A tryptophan in a loop of the target, a bacterial GerMN domain-containing protein, is the most distinctive residue of this binding site. Around it lie a proline, a phenylalanine, a pair of serines and several arginines.

The target sequence is: MGAPPETVSVWFHRDGAPAAVERSVPGAGVEAALRALVRGPTGAERAAGYTSWFSDATRSVVRTVEVDSSRVTVDFDAELMTLAPGAGSSSGSGQLLESLDSTVLQFPWVRTAEYRMAGSCAEFWGWLQRECTVVRR

The starting design, an 88-residue minibinder, is: GPITPEEFDEDSREEFKDVLKDLRKQAKKGNKEALKEFEDAVKNGDVKKLEKFFKKNPNYLPPGIGKKKMKRLTEIFKEEYKKEVAKQ

Here is the predicted structure of the unmutated complex.
């Protein structure tokens, strides 16, 4: 028997607070976690009260996840802004960032994360009405 | 842009602190094996022992770290461990 599949956590919300669910993926890692995150909660998870800006509609919004030593860069398709428009609001952006940051930082080796929209840090953060920021552990 | 050698060294020093802190937390909860293996590997800068530690604990090593960076990481961890022991 081979080794069992690895699990990663993806962070959604429930009852107004961050809440993790597990995903079983081959070769678990930060990219797999992010690609699982953007598929959103399953129907069963939504019935259990899990919510997210991510859904089946956003399942393909991660263009690339690049890793350079301890530094992760996530590039999103600009369609994310159209598919999850409420995430750019003041309260919505907090929930989006909690989901992204918690999911990326679950991996102890990650020291920084940069989020880009169509290659641009300013475009991603500008959508959220914030300045371009490098997330640090 | 690509990580510079100076940035890699700084990130490695910070990673040592976080790994040691996390392993000490695990040891307080009853899992002392990982901490002992980590300390044994870093005490003398033993690259092969540290690689074995990371194979057992893959969440602590960034994917795609090559031999040159692994050797440098090990040197940094040895230096940081010496500082940690000297404080005691």

All structures and binding effects described here are computed, and none has been measured.

At the start, the binder's I3, E7, F8 and D11 meet the target's stretch from D68 to R71, while D11 and D18 reach target R111. A binder loop running from N59 to I65 lies against the target's V67, S69, P108 and that tryptophan, W109. Binder K69, in helix 4, meets target D68 and S69. Each candidate is made from, and compared with, the best design so far, called the parent.

What does N59K do in the binder's loop? Predicted affinity stays about level, and the parent is kept. The asparagine rests on target P108 and shares a backbone hydrogen bond with W109, whereas lysine only grazes this region. Binder I65 also leaves target S69. These contacts seem dispensable at this stage.

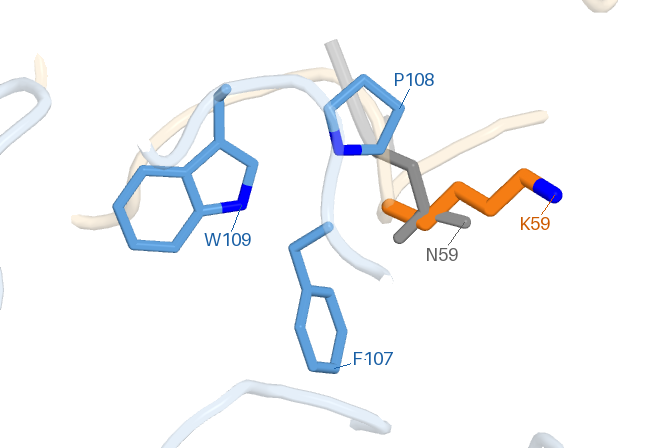
N59K beside target F107, P108 and W109, with the old side chain gray, the new one orange and target residues blue. These views use one predicted model apiece and draw its polar contacts as dashes; the text counts only contacts that most of the models share.

How does D11E, in helix 1, fare? Predicted affinity falls sharply. The aspartate hydrogen-bonds to target S70, forms a salt bridge with R71 and lies against R111; with glutamate, no reliable complex emerges. Since the charge is unchanged, the extra methylene probably carries the carboxylate past its partners.

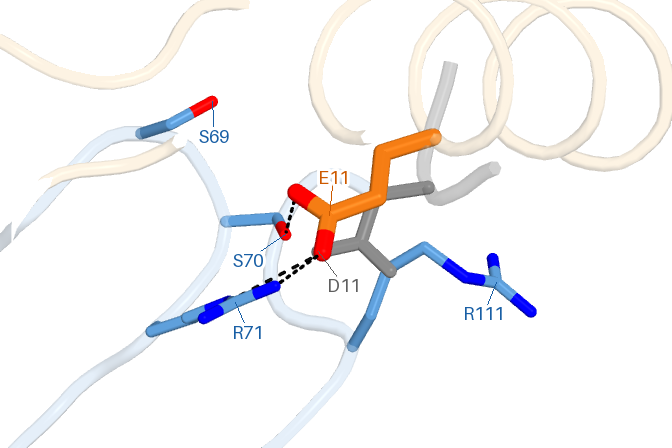
D11E with target S69, S70, R71 and R111.

And E15H, one turn along the helix? It is expected to enhance affinity, and this candidate becomes the parent. Glutamate merely brushes target W109 and R111, but histidine settles against W109. A flat aromatic ring is plausibly a better neighbor for tryptophan than a carboxylate that prefers water.

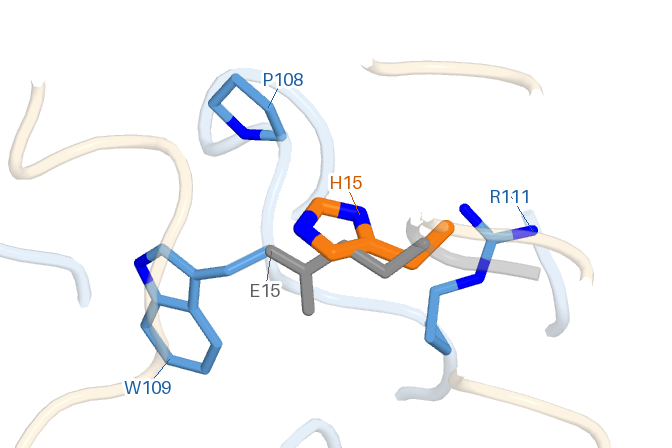
E15H with target P108, W109 and R111.

What follows from pairing I3V, near the N-terminus, with K69L in helix 4? Predicted affinity drops steeply, and the binder's placement becomes uncertain. In the parent, I3 hydrogen-bonds through its backbone to target D68 and nestles against D68, S69 and R71. Binder K69 forms a salt bridge with D68 and a hydrogen bond with S69. Valine offers less surface and leucine lacks the amino group, so either could be responsible.

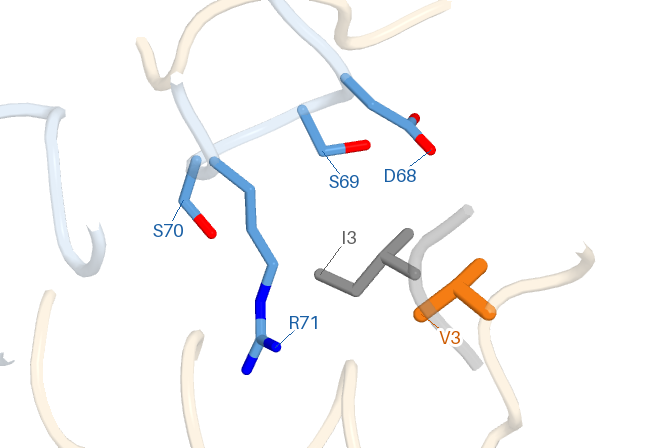
I3V, laid onto the parent's pose, with target D68, S69, S70 and R71.

Where does D22E, farther along helix 1, take the design? Predicted affinity falls, so the parent stays. Neither acid has a lasting contact with the target. The only difference is that binder D11 now also leans on target S70, which does not explain the decline.

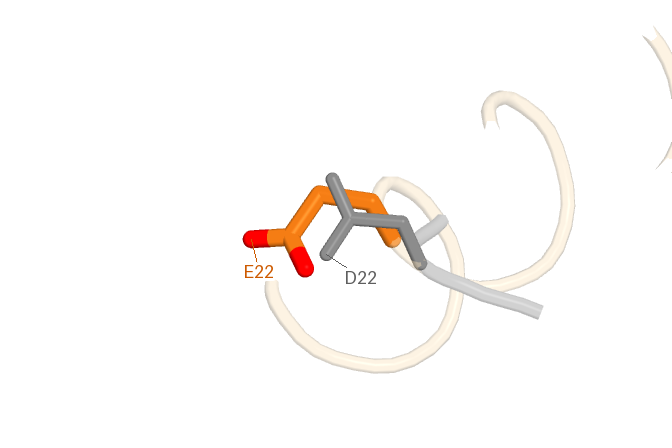
D22E, with no target residue near enough to draw.

What happens when I3H and H15M come together? They are expected to reduce affinity greatly, and no dependable pose is found. One replaces the aliphatic side chain lying on target D68, S69 and R71 with a polar ring, and the other removes the ring beside W109. Their shares of the loss cannot be separated.

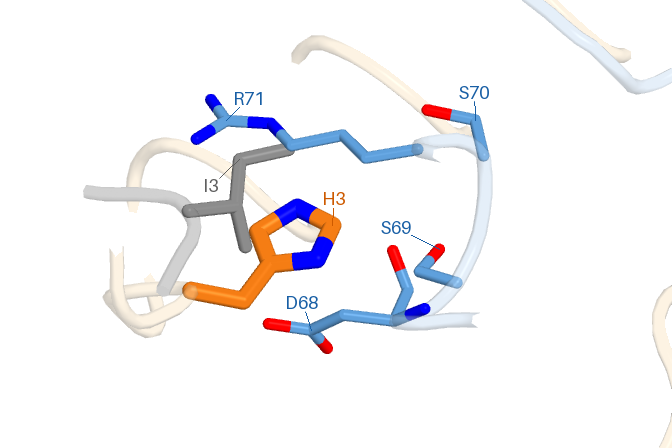
I3H with target D68, S69, S70 and R71.

How does helix 1 respond to F8K with E14P? Predicted affinity plunges, leaving no trustworthy pose. Binder F8 rests on target S69, while E14 only skims R111. Lysine puts a charge where a hydrophobic ring was, and proline cannot donate the backbone hydrogen bond a helix needs. Both are plausible causes.

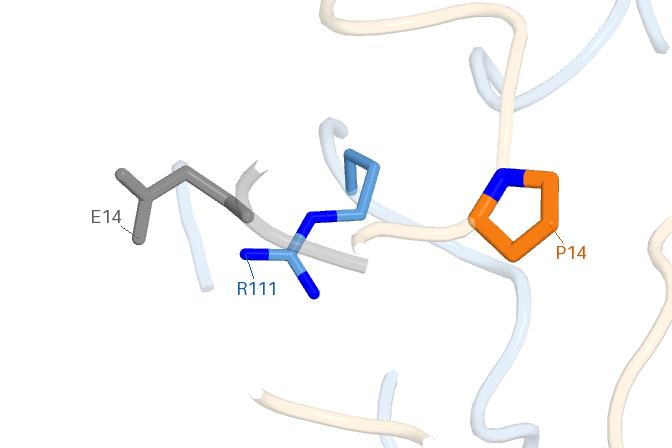
E14P, laid onto the parent's pose, with target R111.

What does F8T do alone? A large fall in affinity is predicted, again without a settled complex. The contact between F8 and target S69 looks modest, yet a small, branched threonine cannot stand in. The ring may also support the binder's own packing, and its removal could have been enough to sink the previous candidate.

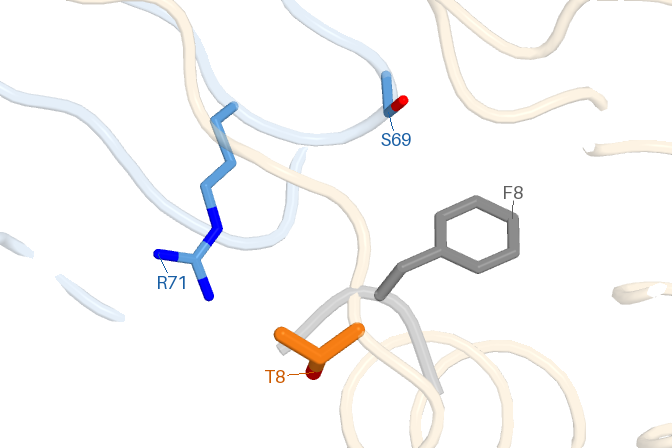
F8T, laid onto the parent's pose, with target S69 and R71.

What comes of P62A in the loop? Predicted affinity rises, and the mutation joins E15H in the parent. Alanine touches target S69 and W109 just as proline does, so the differences lie elsewhere. Binder D11 now presses on target S70, E14 on R111 and D18 on P108. In exchange, E7 stops packing against R71, N59 leaves P108 and K69 gives up its salt bridge with D68. A smaller, less constrained residue may let helix 1 seat more closely.

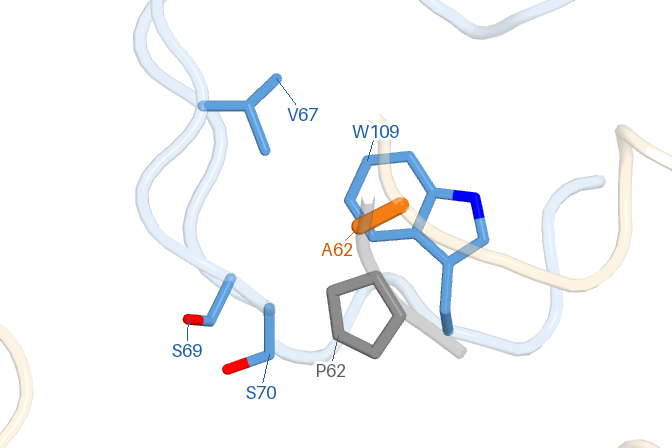
P62A with target V67, S69, S70 and W109.

How does the charge reversal E39K, in helix 2, play out? Predicted affinity declines. Neither side chain holds a contact with the target, yet the interface shifts. Binder N59 returns to P108 and K69 to its salt bridge with D68, while E14 slips off R111 and D18 loses P108 and a salt bridge the parent makes with R137. Added positive charge may suit this arginine-rich site poorly, but no direct contact explains the result.

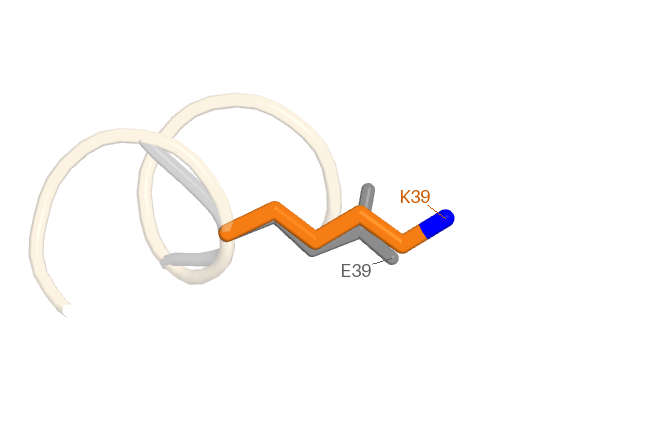
E39K, with the old binder laid onto the new pose and no target residue near enough to draw.

What about N59R? It is expected to reduce affinity, and the parent stands. In this parent, N59 hydrogen-bonds to the backbone of target T7 and lies against F107. Arginine makes only glancing contact with Q106, P108 and W109, and binder V19 comes off P108, although K69 recovers its salt bridge with D68. The long side chain seems to find no firm hold in this setting.

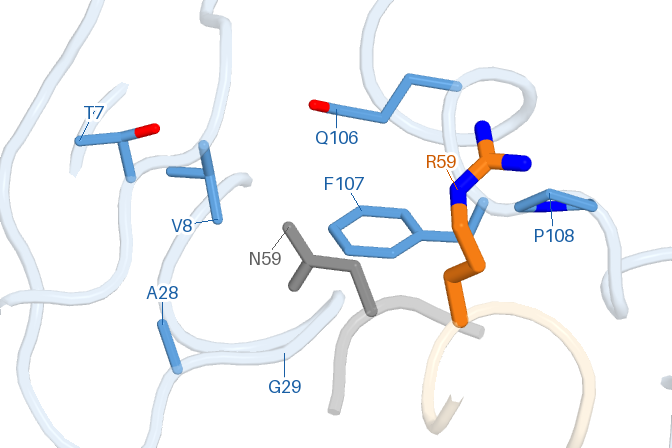
N59R with target T7, V8, A28, G29, Q106, F107 and P108.

What is the effect of E7V in helix 1 with K69T in helix 4? Predicted affinity falls a long way, and the binder has no clear placement. Valine cannot form E7's salt bridge with target R71, and threonine is probably too short for K69's hydrogen bond with S69. Either loss could matter.

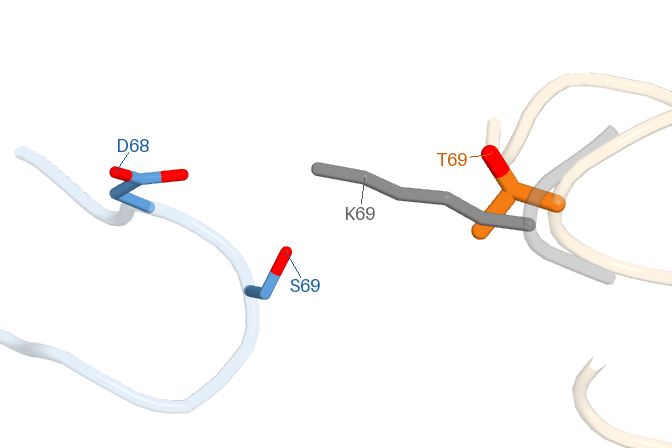
K69T, laid onto the parent's pose, with target D68 and S69.

What does E10K bring to helix 1? Predicted affinity goes down. The glutamate has no steady partner, but lysine sits near target R136, where like charges probably repel. Binder D18 loses P108 and R137, and E14 trades packing on R111 for a salt bridge with it. New contacts from binder G1 to target E114 and from N59 to P108 apparently fail to compensate.

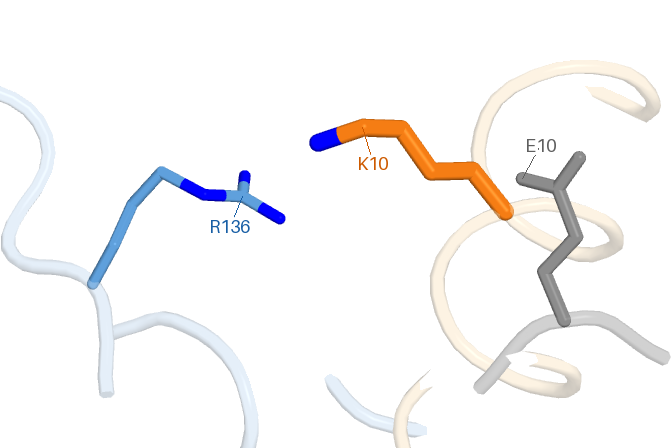
E10K with target R136.

How is L61M received in the loop? It is expected to reduce affinity markedly. Both side chains only brush target W109; binder D18 leaves P108 and K69 regains its salt bridge with D68. These small shifts hardly account for so large an effect. Leucine's branched shape may help hold the loop in place.

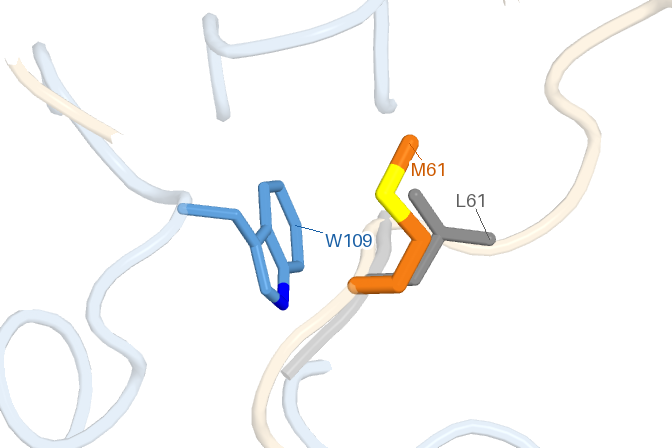
L61M with target W109.

And I3M, on its own? Predicted affinity falls heavily. Methionine keeps the backbone hydrogen bond to target D68 and still lies against D68 and R71, but misses S69. Binder G1 picks up backbone hydrogen bonds to target R71, T73 and E114, while D11 stops packing on S70 and R111, and H15 leaves W109. Isoleucine's shape seems to help position the whole helix.

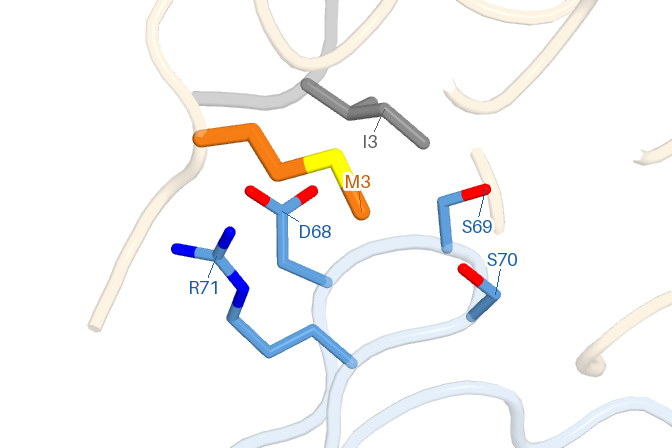
I3M with target D68, S69, S70 and R71.

What happens when D22E and N59R are combined? Predicted affinity rises, and both are carried into the parent. R59 replaces the asparagine's hydrogen bond to the backbone of target T7 with one to the backbone of Q106, and stays against F107. Position 22, previously out of contact, now grazes Q106 and P108, while binder V19 leaves P108. Each mutation alone lowered predicted affinity, though D22E was tried on an earlier parent. The longer acid may help steady the arginine, but the contacts do not establish this.

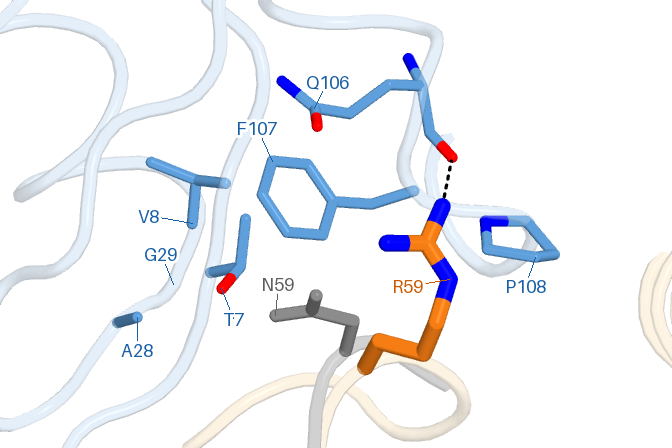
N59R in the paired candidate, with target T7, V8, A28, G29, Q106, F107 and P108.

What does A62P do in this background? Predicted affinity drops substantially, and alanine is retained. Proline touches target S69 as well as W109, where alanine now touches only W109, and binder R59 gains P108. However, E14 leaves R111, and D18 loses P108 and R137. This largely mirrors P62A and supports the idea that position 62 affects how helix 1 sits.

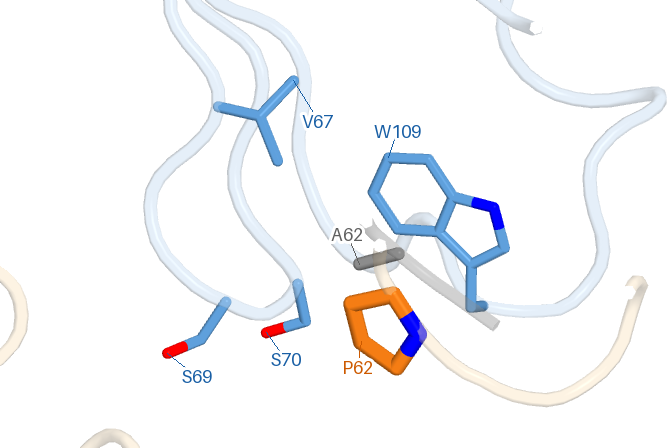
A62P with target V67, S69, S70 and W109.

How do R59Q and P63R fare together in the loop? They are expected to reduce affinity severely. Glutamine exchanges arginine's hold on target Q106 and F107 for contact with P108 and a backbone hydrogen bond with W109. P63 lies against V67 and W109, whereas R63 finds no lasting partner. Binder I3 also loses S69 and R71, and D18 loses P108, though G1 gains a hydrogen bond to E114. Losing proline's compact nonpolar ring is a plausible cause, but neither mutation is tested alone.

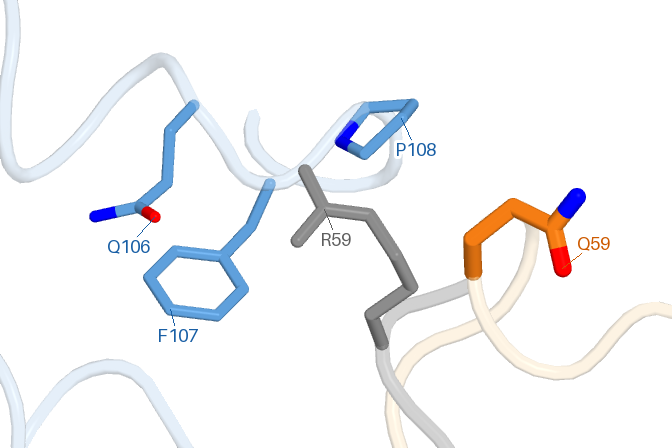
R59Q with target Q106, F107 and P108.

The best design carries E15H, D22E, N59R and P62A. Its predicted affinity is far above that of the start, and its interface is modelled with confidence.

Its sequence is: GPITPEEFDEDSREHFKDVLKELRKQAKKGNKEALKEFEDAVKNGDVKKLEKFFKKNPRYLAPGIGKKKMKRLTEIFKEEYKKEVAKQ

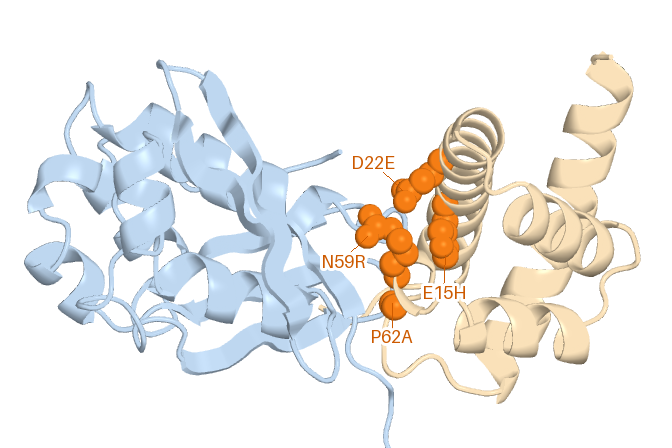
The final complex, with the target pale blue, the binder pale orange and side chains that differ from the start as orange spheres.

For this target, the predictions favor a close fit along D68 to R71: isoleucine at binder position 3, the bulky ring of phenylalanine at 8 and the short acid aspartate at 11. Around target W109, they favor histidine at 15 and a small alanine at 62, with leucine kept at 61. Arginine at 59 is favored for target Q106 and F107, but only in company with glutamate at 22.

Acids on helix 1 appear to suit the target's arginines, with E7 meeting R71, E14 meeting R111, and D18 meeting R111 and R137. Binder E7, E14, P63 and K69 seem worth keeping, although each was changed only alongside another mutation. The predictions argue against lysine at 10 or 39, proline at 62, threonine at 8, and even mild-looking substitutions at 3, 11 and 61, where side-chain shape seems to count as much as chemical class.